Interviewer: The target is a DUF3303 domain-containing protein from a Euryarchaeota archaeon.

Target sequence: MSIYIDWARNPIIAKSQDEEKLSEFLIFLNKYGIKKHSIVMPDRETGGFILFLYQKIDEEIIDKWNEVNE

Starting nanobody, numbered sequentially like the target: EVQLVESGGGLVRAGGSLRLSCAASLRSSSLEIDMSGWFRQDPGKEREFVAAIISSDGYTSYPDSVKGRFTISKDNARNAVYLQMNNLKPEDTAVYYCAVLVLDPRDDSFYSYWGQGTQVTVSS

All structures and changes in binding here are predictions, not measurements.

Quick sanity check on L101R, where the binder's CDR3 leucine only grazes target His37 and Ser38: gain, loss, or wash?

Designer: A predicted loss, with no reliable pose. Arginine may be unwelcome near the target's Lys35 and Lys36, though that is an inference.

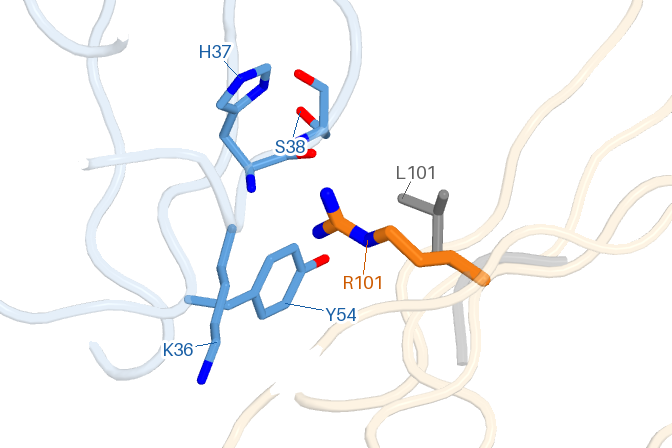
L101R overlaid on the earlier pose near target Lys36, His37, Ser38 and Tyr54, with the old side chain gray, the new one orange and target residues blue. In every panel, a dashed line is a polar contact in that particular model; a bond that most other predictions lack is treated as absent in the text.

Interviewer: In CDR1, binder Met35 rests against target Ser38 and Met41. If I order M35L, should it bind better or worse?

Designer: Worse; predicted binding drops, and the placement becomes uncertain. Branched leucine may fit poorly where an unbranched side chain lies comfortably.

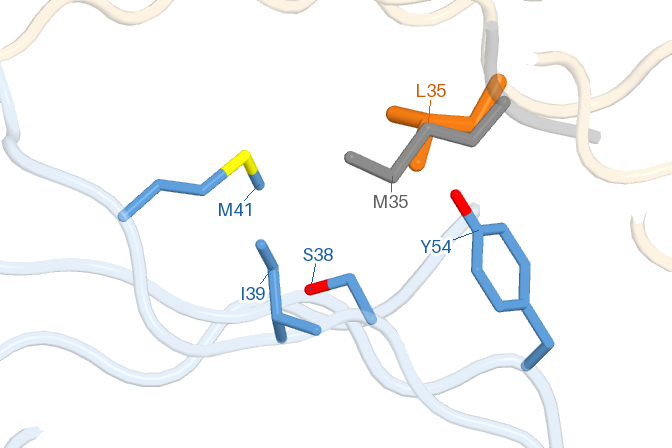
M35L with target Ser38, Ile39, Met41 and Tyr54.

Interviewer: CDR2's Tyr59 hydrogen-bonds to target Asp43 and the Arg44 backbone, and packs against Arg44, Ile50 and Phe52. How does Y59M affect the bound state?

Designer: The modelled bound state is destabilised, with no dependable pose. Methionine lacks both the ring and the hydroxyl, so it probably cannot replace that combination of packing and hydrogen bonding.

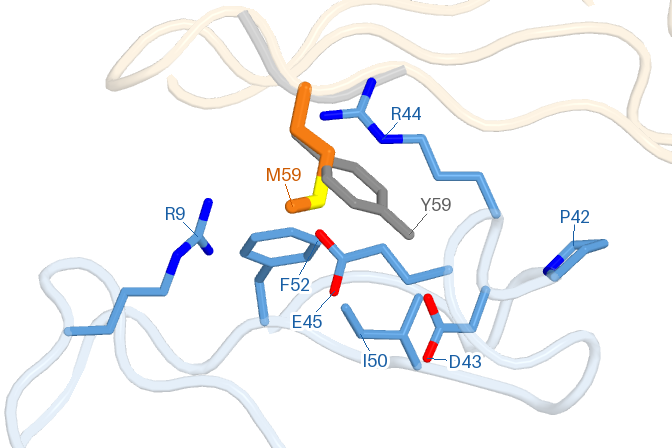
Y59M overlaid on the earlier pose near target Asp43, Arg44, Ile50 and Phe52.

Interviewer: Back at binder Leu101, lightly touching target His37 and Ser38, does L101G improve affinity?

Designer: No, predicted affinity drops, and no convincing pose emerges. Since arginine and glycine both fare worse, leucine may support the shape of CDR3 more than its sparse target contacts suggest.

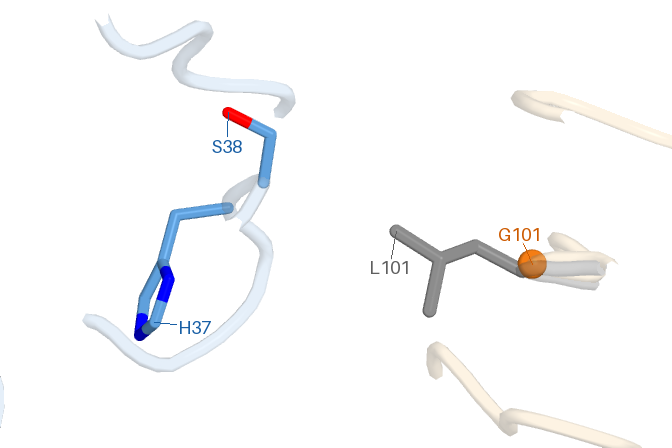
L101G overlaid on the earlier pose near target His37 and Ser38.

Interviewer: Binder Thr60, in CDR2, hydrogen-bonds to target Arg44. What's the verdict on T60I?

Designer: Unfavourable, with weaker predicted binding and an unresolved pose. Isoleucine keeps threonine's branching but has no hydroxyl, which may leave the arginine without its partner.

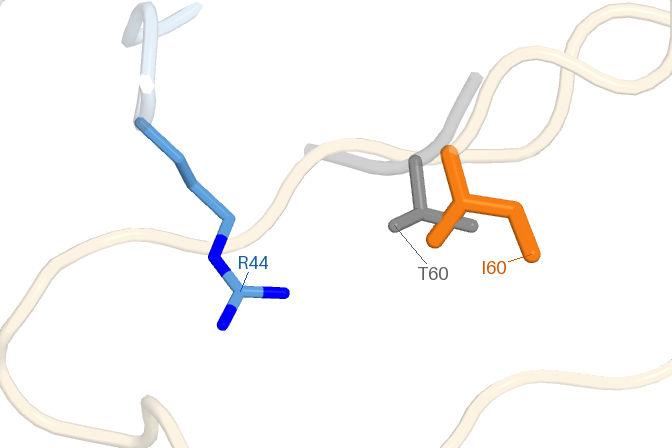
T60I with target Arg44.

Interviewer: Would I54V hurt, given that this CDR2 isoleucine sits against target Phe52?

Designer: No, likely no real effect on predicted binding. Valine keeps Phe52 and adds target Pro11, while binder Met35 also reaches Phe52. Either branched hydrophobic residue seems adequate. The starting sequence remains the best design so far.

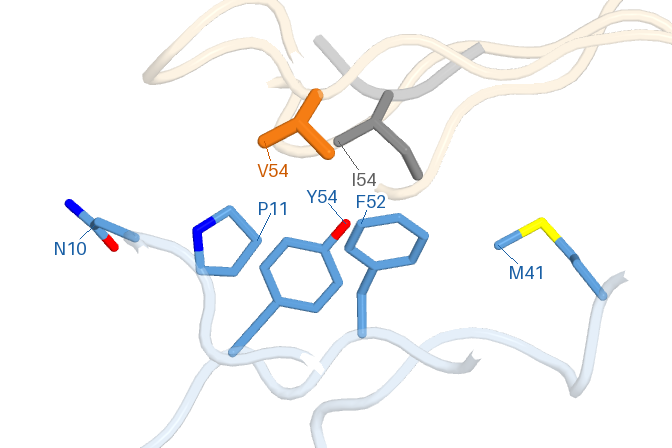
I54V with target Asn10, Pro11, Met41, Phe52 and Tyr54.

Interviewer: CDR3's Asp108 forms a salt bridge with target Lys36. Is D108G a gain, loss, or wash?

Designer: A computed loss, leaving no trustworthy pose. Glycine removes the negative charge and may also loosen the loop; either could contribute.

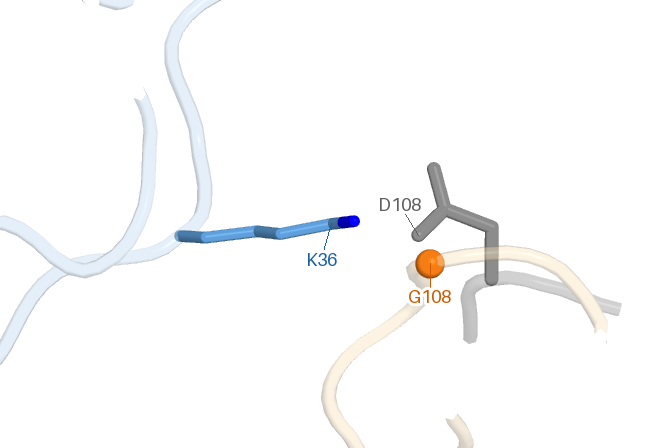
D108G overlaid on the earlier pose near target Lys36.

Interviewer: Suppose I order D34V, replacing the CDR1 aspartate that lies against target Tyr54. Better or worse?

Designer: Better; predicted binding improves. Valine contacts the same tyrosine, and a small nonpolar side chain plausibly suits the ring better than a carboxylate, which is costly to shield from water. This variant becomes the best design so far.

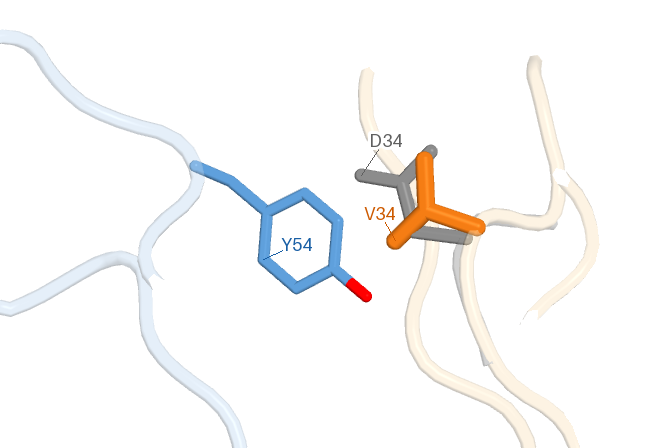
D34V with target Tyr54.

Interviewer: With Val34 in place, how would you characterise M35E, at the binder methionine touching target Ser38 and Met41?

Designer: The modelled bound state is stabilised, and the substitution is carried forward. Glutamate keeps Ser38, gives up Met41 and hydrogen-bonds to target Tyr54. Elsewhere, binder Ala52 picks up target Met41 and binder Leu103 meets target Lys36, while binder Asp108 loses a backbone hydrogen bond to that lysine. Unlike leucine, glutamate stays slender near the backbone and offers a polar tip, which may explain its advantage.

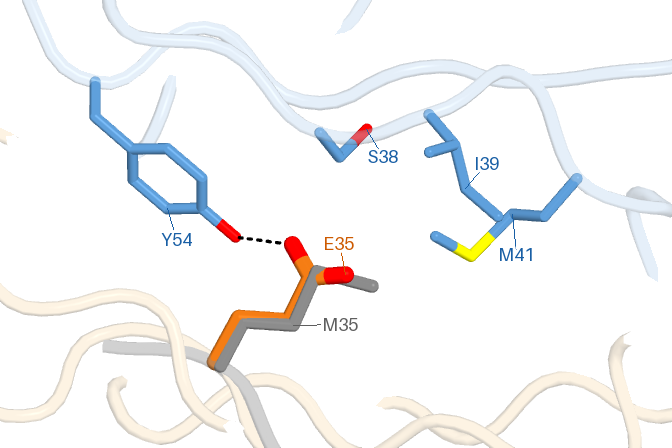
M35E with target Ser38, Ile39, Met41 and Tyr54.

Interviewer: CDR3's Phe110 packs against target Lys36 and Tyr54. Can you tell me whether F110I improves affinity?

Designer: No, predicted affinity drops. Isoleucine retains Lys36 but loses Tyr54, presumably because it lacks the reach of the phenyl ring.

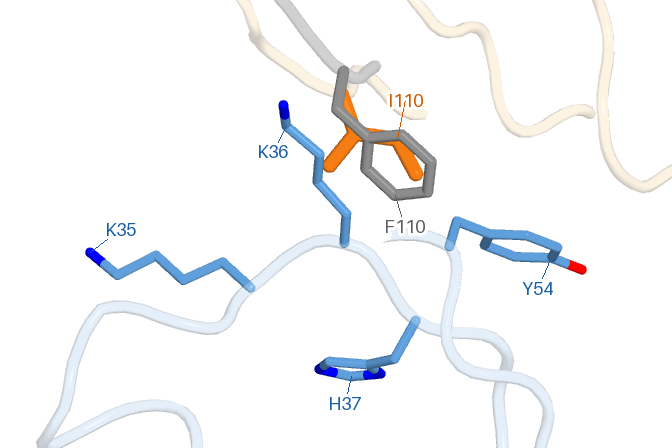
F110I with target Lys35, Lys36, His37 and Tyr54.

Interviewer: Next door, binder Ser109 has no consistent contact with the target. What's the verdict on S109D?

Designer: Strongly unfavourable, with much weaker predicted binding and no reliable pose. The contacts don't explain it. A second negative charge beside binder Asp108 might disturb the loop.

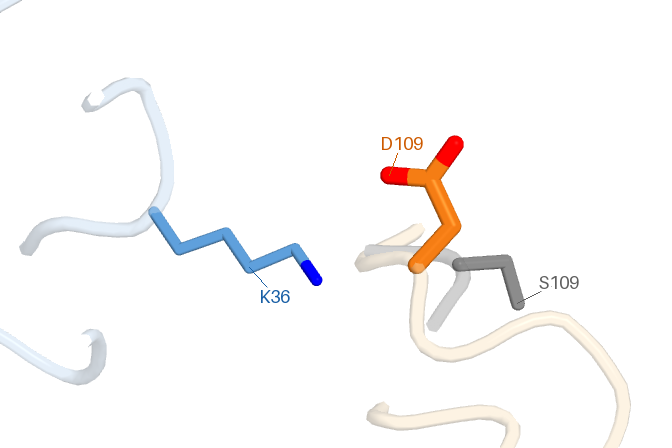
S109D with target Lys36.

Interviewer: Would F110Y hurt, adding a hydroxyl to the binder ring that touches target Lys36 and Tyr54?

Designer: Yes, it's predicted to hurt badly, and the binder has no clear placement. The hydroxyl may be crowded or buried without a partner. Taken with isoleucine, this suggests the site prefers an unadorned aromatic ring.

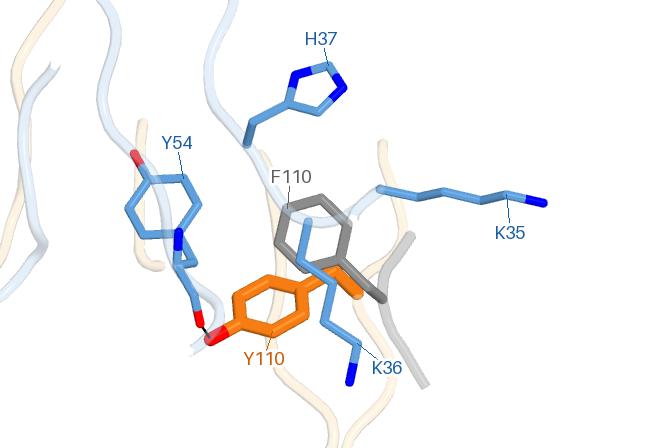
F110Y with target Lys35, Lys36, His37 and Tyr54.

Interviewer: CDR2's Ser56 just brushes target Asn10 and Pro11. Quick check on S56K: gain, loss, or wash?

Designer: A predicted gain. Lysine packs against both loop residues, probably because its long hydrocarbon stem covers surface that serine hardly reaches. No salt bridge appears for it. It joins Val34 and Glu35 in the best design so far.

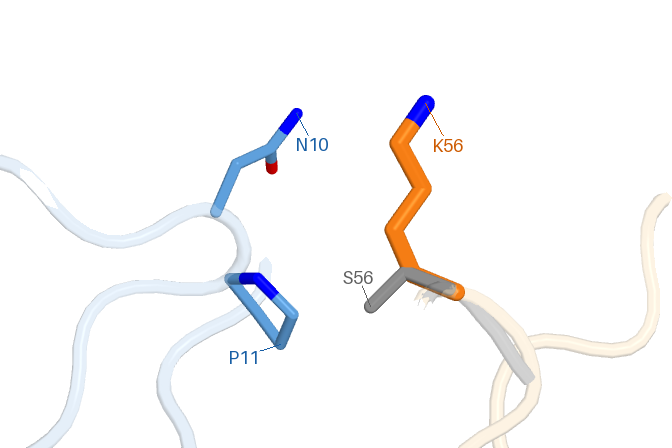
S56K with target Asn10 and Pro11.

Interviewer: Binder Phe110 still lies against target Lys36 and Tyr54. If I order F110I on this new background, is it better or worse?

Designer: Worse; predicted binding drops again. Isoleucine once more holds only Lys36, so the lysine in CDR2 apparently does not make the ring dispensable.

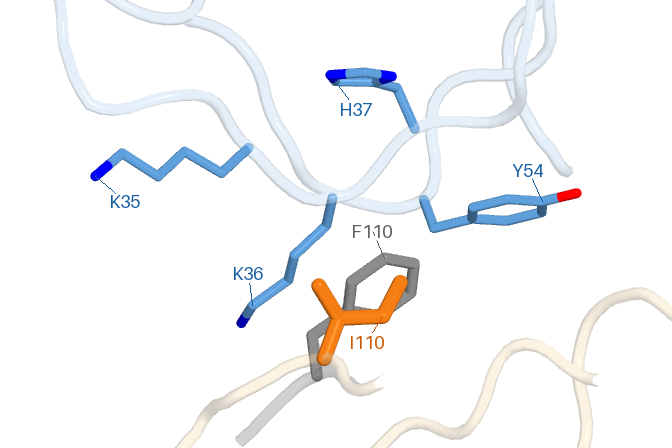
F110I with target Lys35, Lys36, His37 and Tyr54.

Interviewer: Binder Ser61, in CDR2, touches target Met41 and hydrogen-bonds to the Pro42 backbone. What does S61G do to the bound state?

Designer: Its predicted stability is essentially unaltered. Glycine loses the hydrogen bond and only skims target Met41 and Arg44. Binder Ile54 gains target Met41 and Tyr54, and binder Asp57 gains target Phe52. Meanwhile, binder Phe49, Ala52 and Lys56 lose target Pro42, Met41 and Asn10, respectively. These shifts may offset one another, and serine stays.

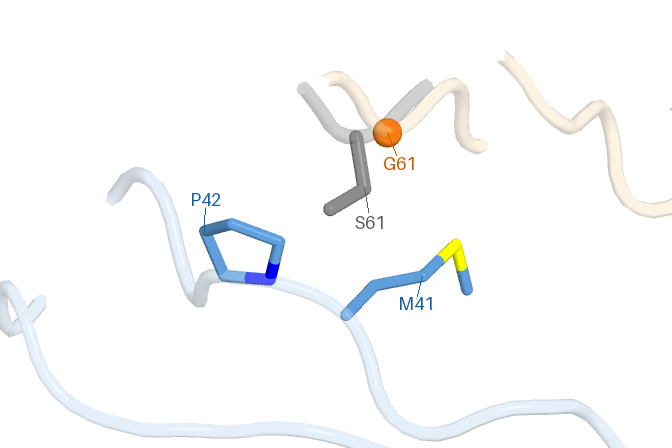
S61G with target Met41 and Pro42.

Interviewer: Binder Val34 rests on target Tyr54. Does V34L improve affinity?

Designer: No, predicted affinity drops. Leucine still touches Tyr54, so the contacts alone don't explain it. As valine outperforms both aspartate and leucine, the position seems to suit something both nonpolar and compact.

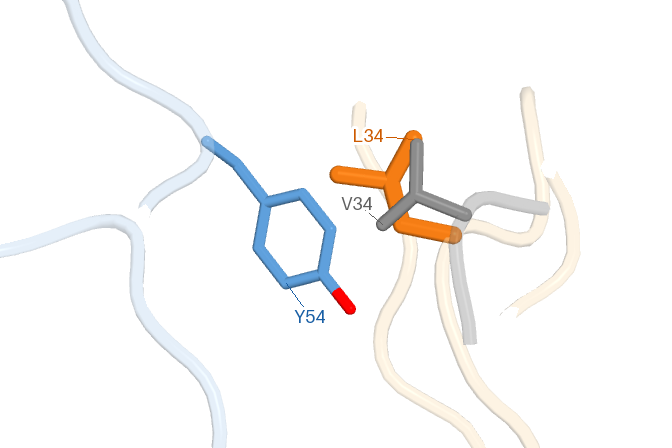
V34L with target Tyr54.

Interviewer: Which design comes out best overall?

Designer: The one carrying D34V, M35E and S56K. It is predicted to bind far better than the start, although confidence in its interface is only moderate.

Final sequence: EVQLVESGGGLVRAGGSLRLSCAASLRSSSLEIVESGWFRQDPGKEREFVAAIISKDGYTSYPDSVKGRFTISKDNARNAVYLQMNNLKPEDTAVYYCAVLVLDPRDDSFYSYWGQGTQVTVSS

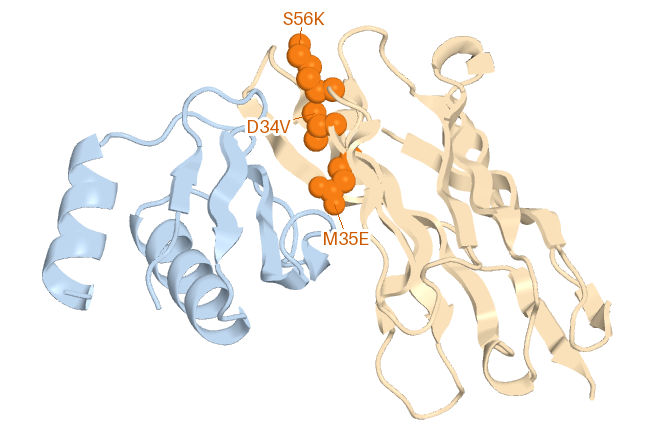
The whole final complex, with the target pale blue, the binder pale orange and the side chains that differ from the start as orange spheres.

Interviewer: What does this target want from a binder?

Designer: Around target Tyr54, the predictions favour compact valine at binder position 34, hydrogen-bonding glutamate at 35 and phenylalanine at 110, which also reaches target Lys36. That lysine pairs with an acidic side chain at binder 108.

Around target Asp43, Arg44, Ile50 and Phe52, they favour binder Tyr59 for its ring and hydroxyl, with Thr60 hydrogen-bonding to the arginine. Binder position 54 accepts isoleucine or valine, and 61 accepts serine or glycine. At 56, a long lysine suits target Asn10 and Pro11.

The binder's framework Phe39 and Phe49 cover target Ile39, with Phe49 extending to Met41 and Pro42, and binder Asp57 forms a salt bridge with target Arg9. None of those three is varied, so their importance is untested.

In the binder, the predictions argue against leucine at 34 or 35, isoleucine or tyrosine at 110, and removing the polar groups at 59, 60 or 108. They also favour keeping Leu101 and avoiding aspartate at 109, since even residues that scarcely meet the target can matter.